# Nanobody mutations against a TerB family protein

The target was a TerB family tellurite resistance protein from Bacteroidales, possibly a single domain of it.

Target sequence: MLTQNQKIAFTSILIEMANADGLIDARECVAVKKILSSLGVDNETFLLAREIPLPLAIDVMENASTEGKIFLAKKLVEVIDADEKVADTEIALLNAVAHRLKIDSYFK

Starting nanobody (numbered sequentially, like the target): QVQLQESGGGLVQAGGSLRLSCVASGRGANPDVAVWFRQAPGKERKFVAAILGDNTSYAESVKGRFTISRDNAKNTVHLQMNSLKPEDTAVYYCHSLDLSTKQKYWGKGTQVTVSS

All structures and binding effects here are model predictions, not experimental findings.

## Leucine 99 to phenylalanine

The leucine 99 to phenylalanine variant was a keeper, predicted to bind better, and became the baseline. In the binder's CDR3, Leu99 had touched the target's Ile8 and Leu48. The ring kept both and also reached Thr45, Ala49 and Ile52, probably filling this largely hydrophobic patch between helices more completely.

Elsewhere, the binder's Lys102 gained a salt bridge to target Asp42 and its Lys104 met target Leu48, while its Thr56 lost a backbone hydrogen bond to target Asp59.

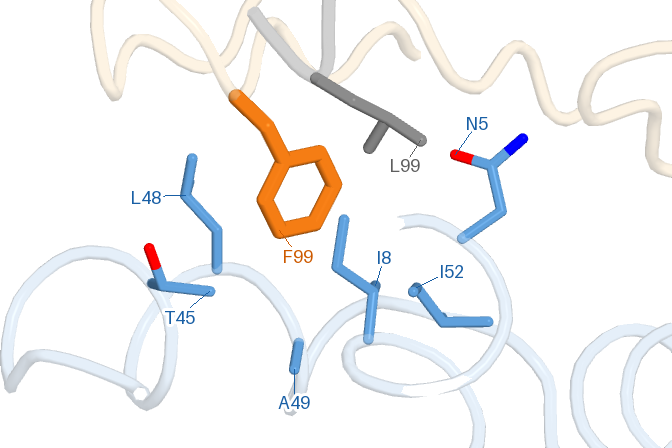
Leucine 99 to phenylalanine near target Ile8, Thr45, Leu48, Ala49 and Ile52, with the old side chain gray, the new one orange and target residues blue. Throughout, dashed lines are the polar contacts of just the one model drawn; only those that persist from model to model count as bonds in the text.

## Alanine 50 to histidine, asparagine 55 to aspartate, leucine 97 to methionine

His50, Asp55 and Met97 versus the baseline: much weaker by prediction, with no reliable binding pose. In CDR2, Ala50 had rested against the target's Leu56, and Asn55 had hydrogen-bonded to its Asp59 and Asn63. CDR3's Leu97 had touched target Glu51. Histidine may have crowded a tight spot, but the combination hid each mutation's share.

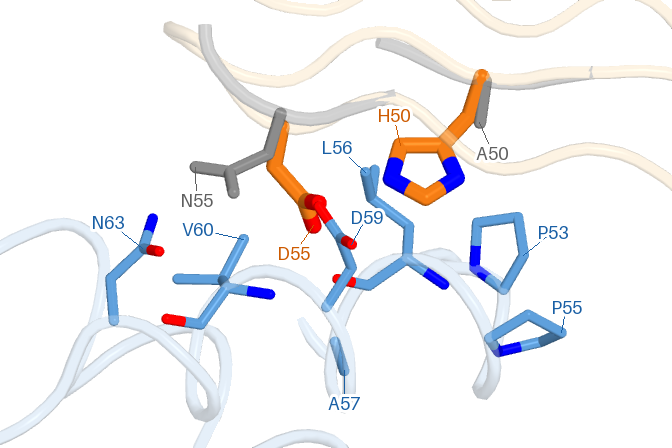
Alanine 50 to histidine and asparagine 55 to aspartate, overlaid on the earlier pose near target Pro53, Leu56, Asp59 and Asn63.

## Leucine 52 to isoleucine, serine 57 to asparagine, aspartate 98 to leucine

I'd call Ile52, Asn57 and Leu98 together a heavy loser for predicted binding. In CDR2, Ile52 kept leucine's contacts with target Asn5 and Leu56 and added Val60, while Asn57 kept serine's contact with target Leu56 but lost Pro55. CDR3 position 98 only grazed target Leu48 either way.

The binder's His95 gained a hydrogen bond to target Glu51, but its Val35, Ala50 and Phe99 lost touch with target Pro53, Leu56 and Thr45, respectively. That suggested a looser overall fit.

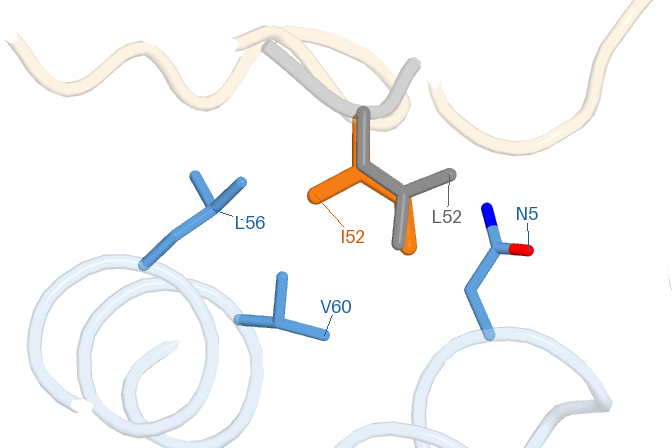
Leucine 52 to isoleucine beside target Asn5, Leu56 and Val60.

## Threonine 101 to leucine, glutamine 103 to glutamate, lysine 104 to serine

The Leu101, Glu103 and Ser104 variant was predicted to bind more avidly than the baseline, and all these CDR3 mutations were carried forward. Before and after, position 101 had no lasting target contact and 103 only brushed target Leu48. Lys104 had lain against target Leu48 and salt-bridged Glu51, whereas serine simply hydrogen-bonded to Glu51.

The binder also gained hydrogen bonds from Ser57 to target Asp59 and from His95 to target Glu51. Its Leu97 reached target Ile52, though its Asn55 stopped packing against target Asp59. The loops may have settled better, but no single mutation could be credited.

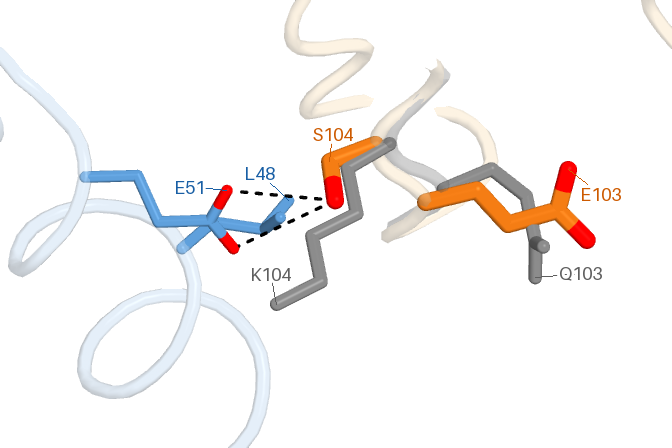
Lysine 104 to serine and glutamine 103 to glutamate near target Leu48 and Glu51.

## Asparagine 55 to aspartate

The asparagine 55 to aspartate variant brought no predicted gain or loss and was left behind. In this baseline, Asn55 only leaned on target Val60. Aspartate kept that contact and added a hydrogen bond to target Asn63, perhaps offset by placing a negative charge near target Asp59.

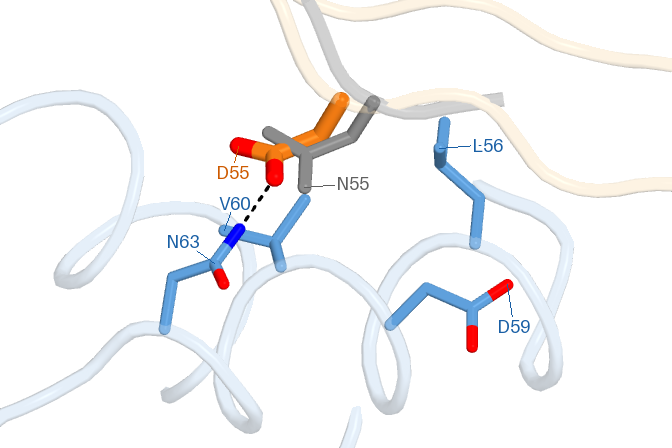
Asparagine 55 to aspartate among target Leu56, Asp59, Val60 and Asn63.

## Leucine 52 to glutamine

Leucine 52 to glutamine versus the baseline: far weaker in the prediction. The binder's Leu52 had sat against target Asn5 and Leu56, and with glutamine no dependable pose emerged. An amide needs hydrogen-bond partners to make up for the water it sheds, which the greasy side chain of target Leu56 could not supply.

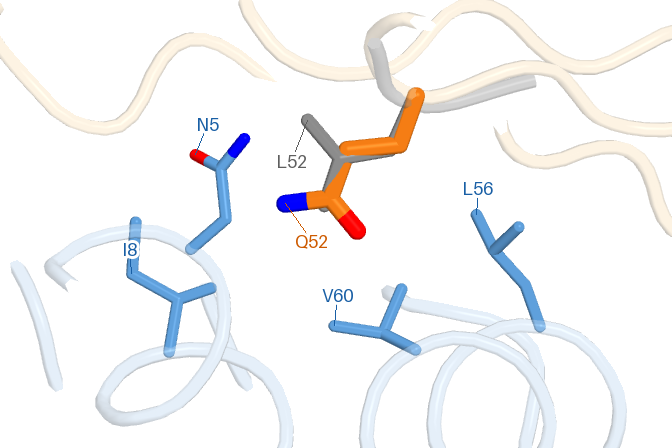
Leucine 52 to glutamine, overlaid on the earlier pose near target Asn5, Ile8, Leu56 and Val60.

## Valine 33 to phenylalanine

I'd call valine 33 to phenylalanine a big loser for modelled binding. This CDR1 valine had only skimmed target Ile52 and Leu56, and the ring pressed against both, plus Pro53. However, the binder's Val35, Ala50 and Ser57 lost their contacts with target Pro53, Leu56 and Pro55, respectively. The extra bulk probably propped the surfaces apart.

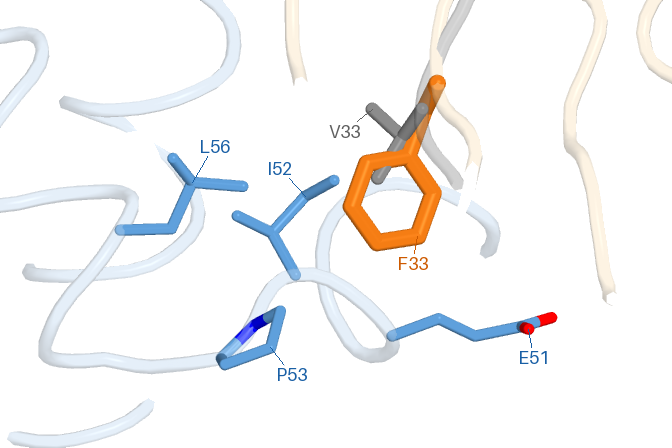
Valine 33 to phenylalanine beside target Glu51, Ile52, Pro53 and Leu56.

## Leucine 52 to isoleucine

The leucine 52 to isoleucine variant was expected to bind about as well as the baseline, which stayed in place. Equally large and hydrophobic, isoleucine touched the same target residues, Asn5 and Leu56. Its earlier poor showing therefore probably involved the accompanying Asn57 or Leu98, although the baseline had since changed.

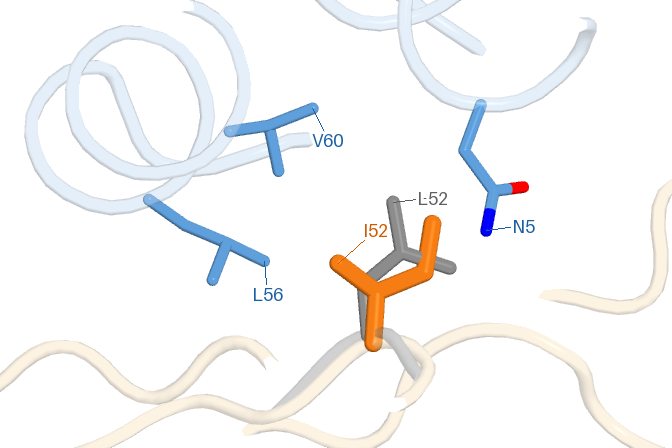
Leucine 52 to isoleucine next to target Asn5, Leu56 and Val60.

## Serine 57 to alanine

The serine 57 to alanine variant was a keeper, with better predicted binding, and became the baseline. Alanine gave up serine's hydrogen bond to target Asp59 but stayed against Pro55 and Leu56, a nonpolar surface suited to a methyl group.

Target Asp59 instead hydrogen-bonded with the binder's Asn55, which also nestled against it, and with the binder's Thr56 backbone. Removing the hydroxyl may have let CDR2 adopt this better arrangement.

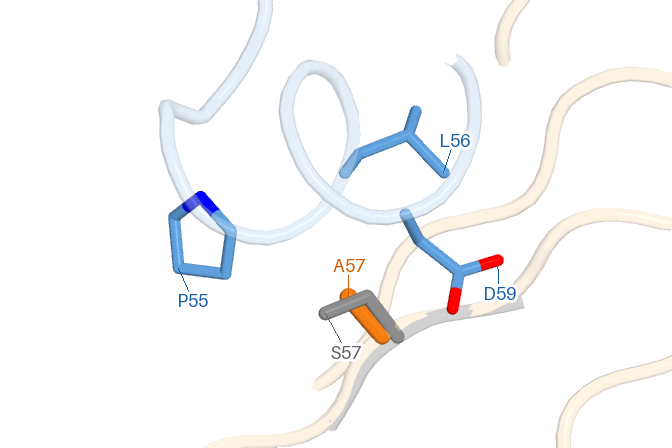
Serine 57 to alanine beside target Pro55, Leu56 and Asp59.

## Leucine 52 to lysine

Leucine 52 to lysine versus the baseline: predicted to be much weaker. Leucine's contacts with target Asn5 and Leu56 vanished, lysine found no stable partner, and the binder shifted position. Burying a charge against that surface was probably too costly.

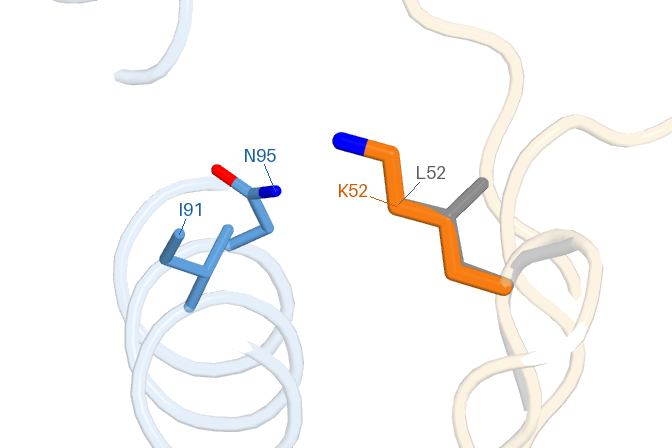
Leucine 52 to lysine, with the old binder overlaid on the new pose and target Ile91 and Asn95 drawn.

## Leucine 52 to phenylalanine, threonine 56 to alanine, leucine 97 to glycine

I'd call Phe52, Ala56 and Gly97 together a major loser for computed binding, and no credible pose was found. Leu52 had touched target Asn5 and Leu56, and Thr56 had bonded to target Asp59 through its backbone, which alanine could still offer. Leu97 had covered target Leu48, Glu51 and Ile52. Glycine would leave a gap there and loosen CDR3, making it a suspect, though it was not tested alone.

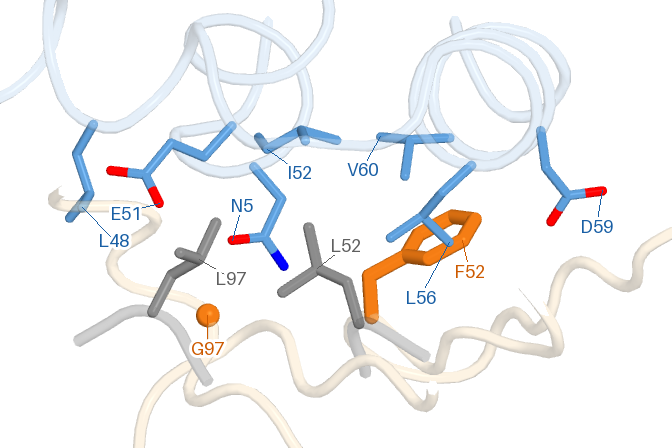
Leucine 52 to phenylalanine and leucine 97 to glycine, overlaid on the earlier pose near target Asn5, Leu48, Glu51, Ile52 and Leu56.

## Asparagine 55 to glutamate, phenylalanine 99 to leucine, serine 104 to arginine

The Glu55, Leu99 and Arg104 variant was predicted to bind far less avidly than the baseline. Glu55 kept asparagine's contacts with target Val60 and Asn63 but lost those with Asp59, possibly through charge repulsion. Leu99 gave up target Thr45, Ala49 and Ile52. Arg104 replaced serine's hydrogen bond to target Glu51 with a salt bridge.

The binder's Thr56 also lost its bond to target Asp59, and its Leu97 left target Ile52. Its Lys102 lost a salt bridge to target Glu44 while gaining contact with Leu48. Arginine's ion pair evidently did not make up for these losses.

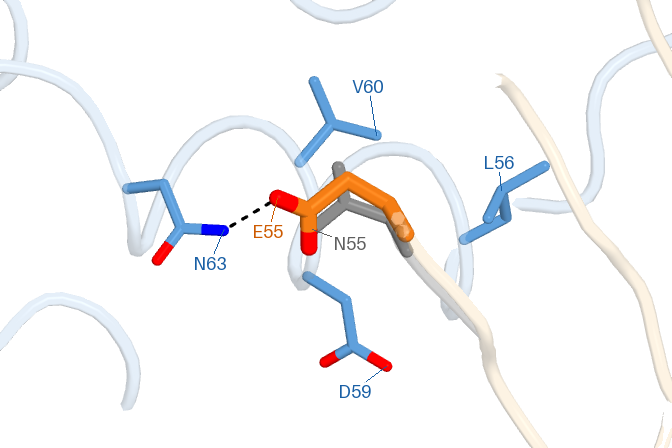
Asparagine 55 to glutamate among target Leu56, Asp59, Val60 and Asn63.

## Leucine 52 to phenylalanine

The leucine 52 to phenylalanine variant meant no gain and no loss in predicted binding, so leucine stayed. The ring added target Ile8 and Val60 to the existing Asn5 and Leu56 contacts, but the binder's Leu97 lost target Ile52. These effects may have cancelled. The result also pointed toward Gly97 or Ala56 as the trouble in the earlier Phe52 combination.

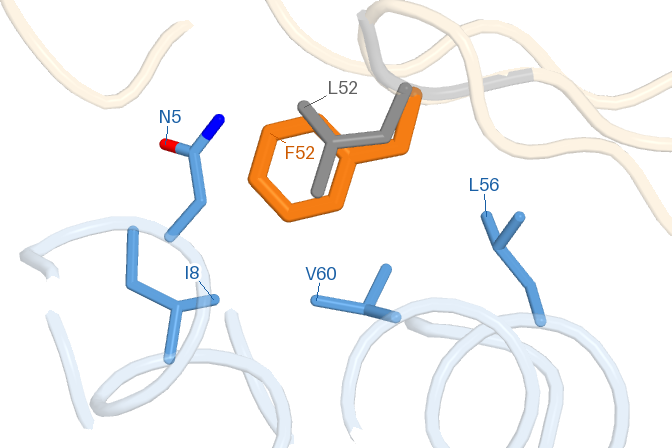
Leucine 52 to phenylalanine beside target Asn5, Ile8, Leu56 and Val60.

## Leucine 52 to glutamine, lysine 102 to aspartate, glutamate 103 to leucine

Gln52, Asp102 and Leu103 versus the baseline: far weaker as modelled, without a trustworthy pose. Glutamine, replacing the leucine against target Asn5 and Leu56, had already been damaging alone. Lys102 had salt-bridged target Asp42 and Glu44, which aspartate would tend to repel, while Glu103 had only grazed target Leu48. Whether either CDR3 mutation added to the harm was unclear.

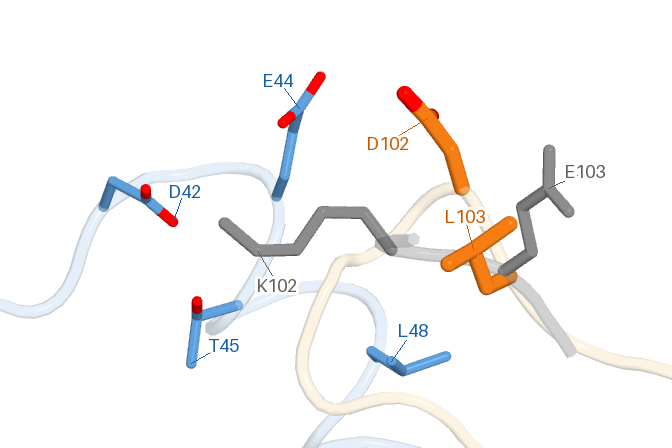
Lysine 102 to aspartate and glutamate 103 to leucine, overlaid on the earlier pose near target Asp42, Glu44, Thr45 and Leu48.

## Asparagine 55 to aspartate, phenylalanine 99 to leucine, serine 104 to aspartate

I'd call Asp55, Leu99 and Asp104 together a severe loser for predicted binding, again with no convincing pose. Asn55 and Ser104 had hydrogen-bonded to target Asp59 and Glu51, respectively, so both aspartates risked facing like charges. Leu99 also removed the ring that had spanned target Ile8, Thr45, Leu48, Ala49 and Ile52. Asp55 alone had been neutral on an earlier baseline, so repulsion at that position was not a proven cause.

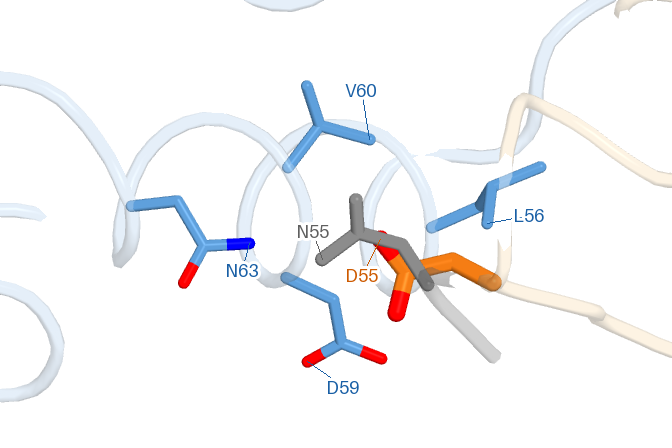
Asparagine 55 to aspartate near target Leu56, Asp59, Val60 and Asn63.

## Leucine 52 to threonine

The leucine 52 to threonine variant was expected to bind less avidly than the baseline and was dropped. Shorter and partly polar, threonine still touched target Leu56 but no longer reached Asn5. Its methyl group may explain why it suffered less than glutamine or lysine.

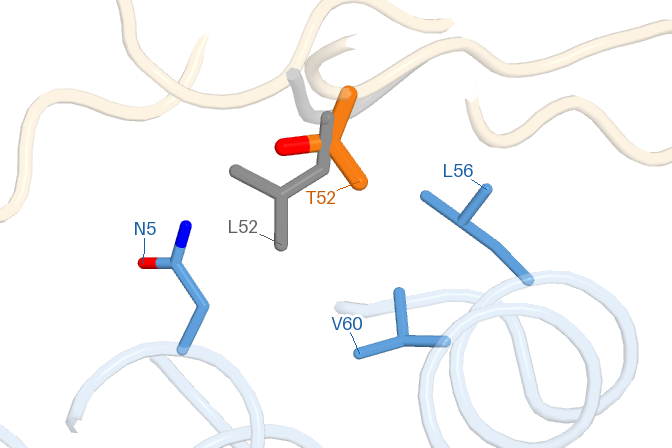
Leucine 52 to threonine beside target Asn5, Leu56 and Val60.

## The final design and what this target wants

The best design carried Ala57, Phe99, Leu101, Glu103 and Ser104. It was predicted to bind far better than the starting nanobody, with a confidently modelled interface.

Final sequence: QVQLQESGGGLVQAGGSLRLSCVASGRGANPDVAVWFRQAPGKERKFVAAILGDNTAYAESVKGRFTISRDNAKNTVHLQMNSLKPEDTAVYYCHSLDFSLKESYWGKGTQVTVSS

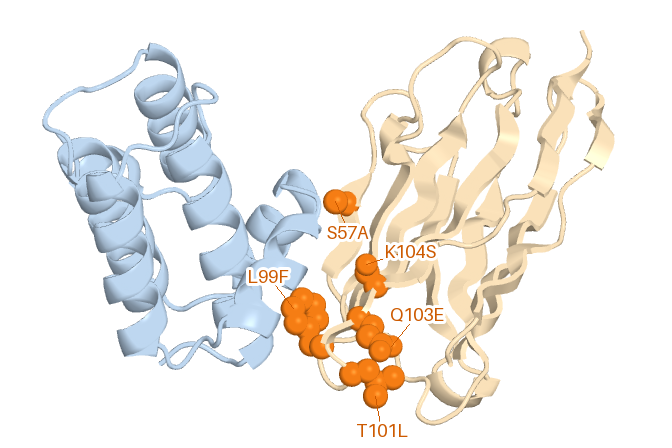
The final complex, with the target pale blue, the binder pale orange and side chains that differ from the start as orange spheres.

The predictions favored a closely fitted hydrophobic center. In CDR3, that meant phenylalanine at 99 against target Ile8, Thr45, Leu48, Ala49 and Ile52, with Leu97 alongside. Binder position 52 needed a sizeable nonpolar side chain against target Asn5 and Leu56, with leucine, isoleucine and phenylalanine about equal. Alanine beat serine at 57, and the binder's Val35, Phe47 and Ala50 completed the cover over target Pro53, Pro55 and Leu56.

Around that center, the favored design met the target's acids with hydrogen-bond donors and a positive charge. Its Asn55 and Thr56 backbone engaged Asp59, its His95 and Ser104 engaged Glu51, and its Lys102 paired with Asp42 and Glu44.

The predictions argued against polar or charged residues at binder position 52 and a bulky ring at 33. Less certainly, because they appeared only in combinations, they also disfavored histidine at 50, asparagine at 57, glycine at 97 and aspartate at 102 or 104. Extra contacts were no guarantee of improvement, particularly when they displaced existing ones.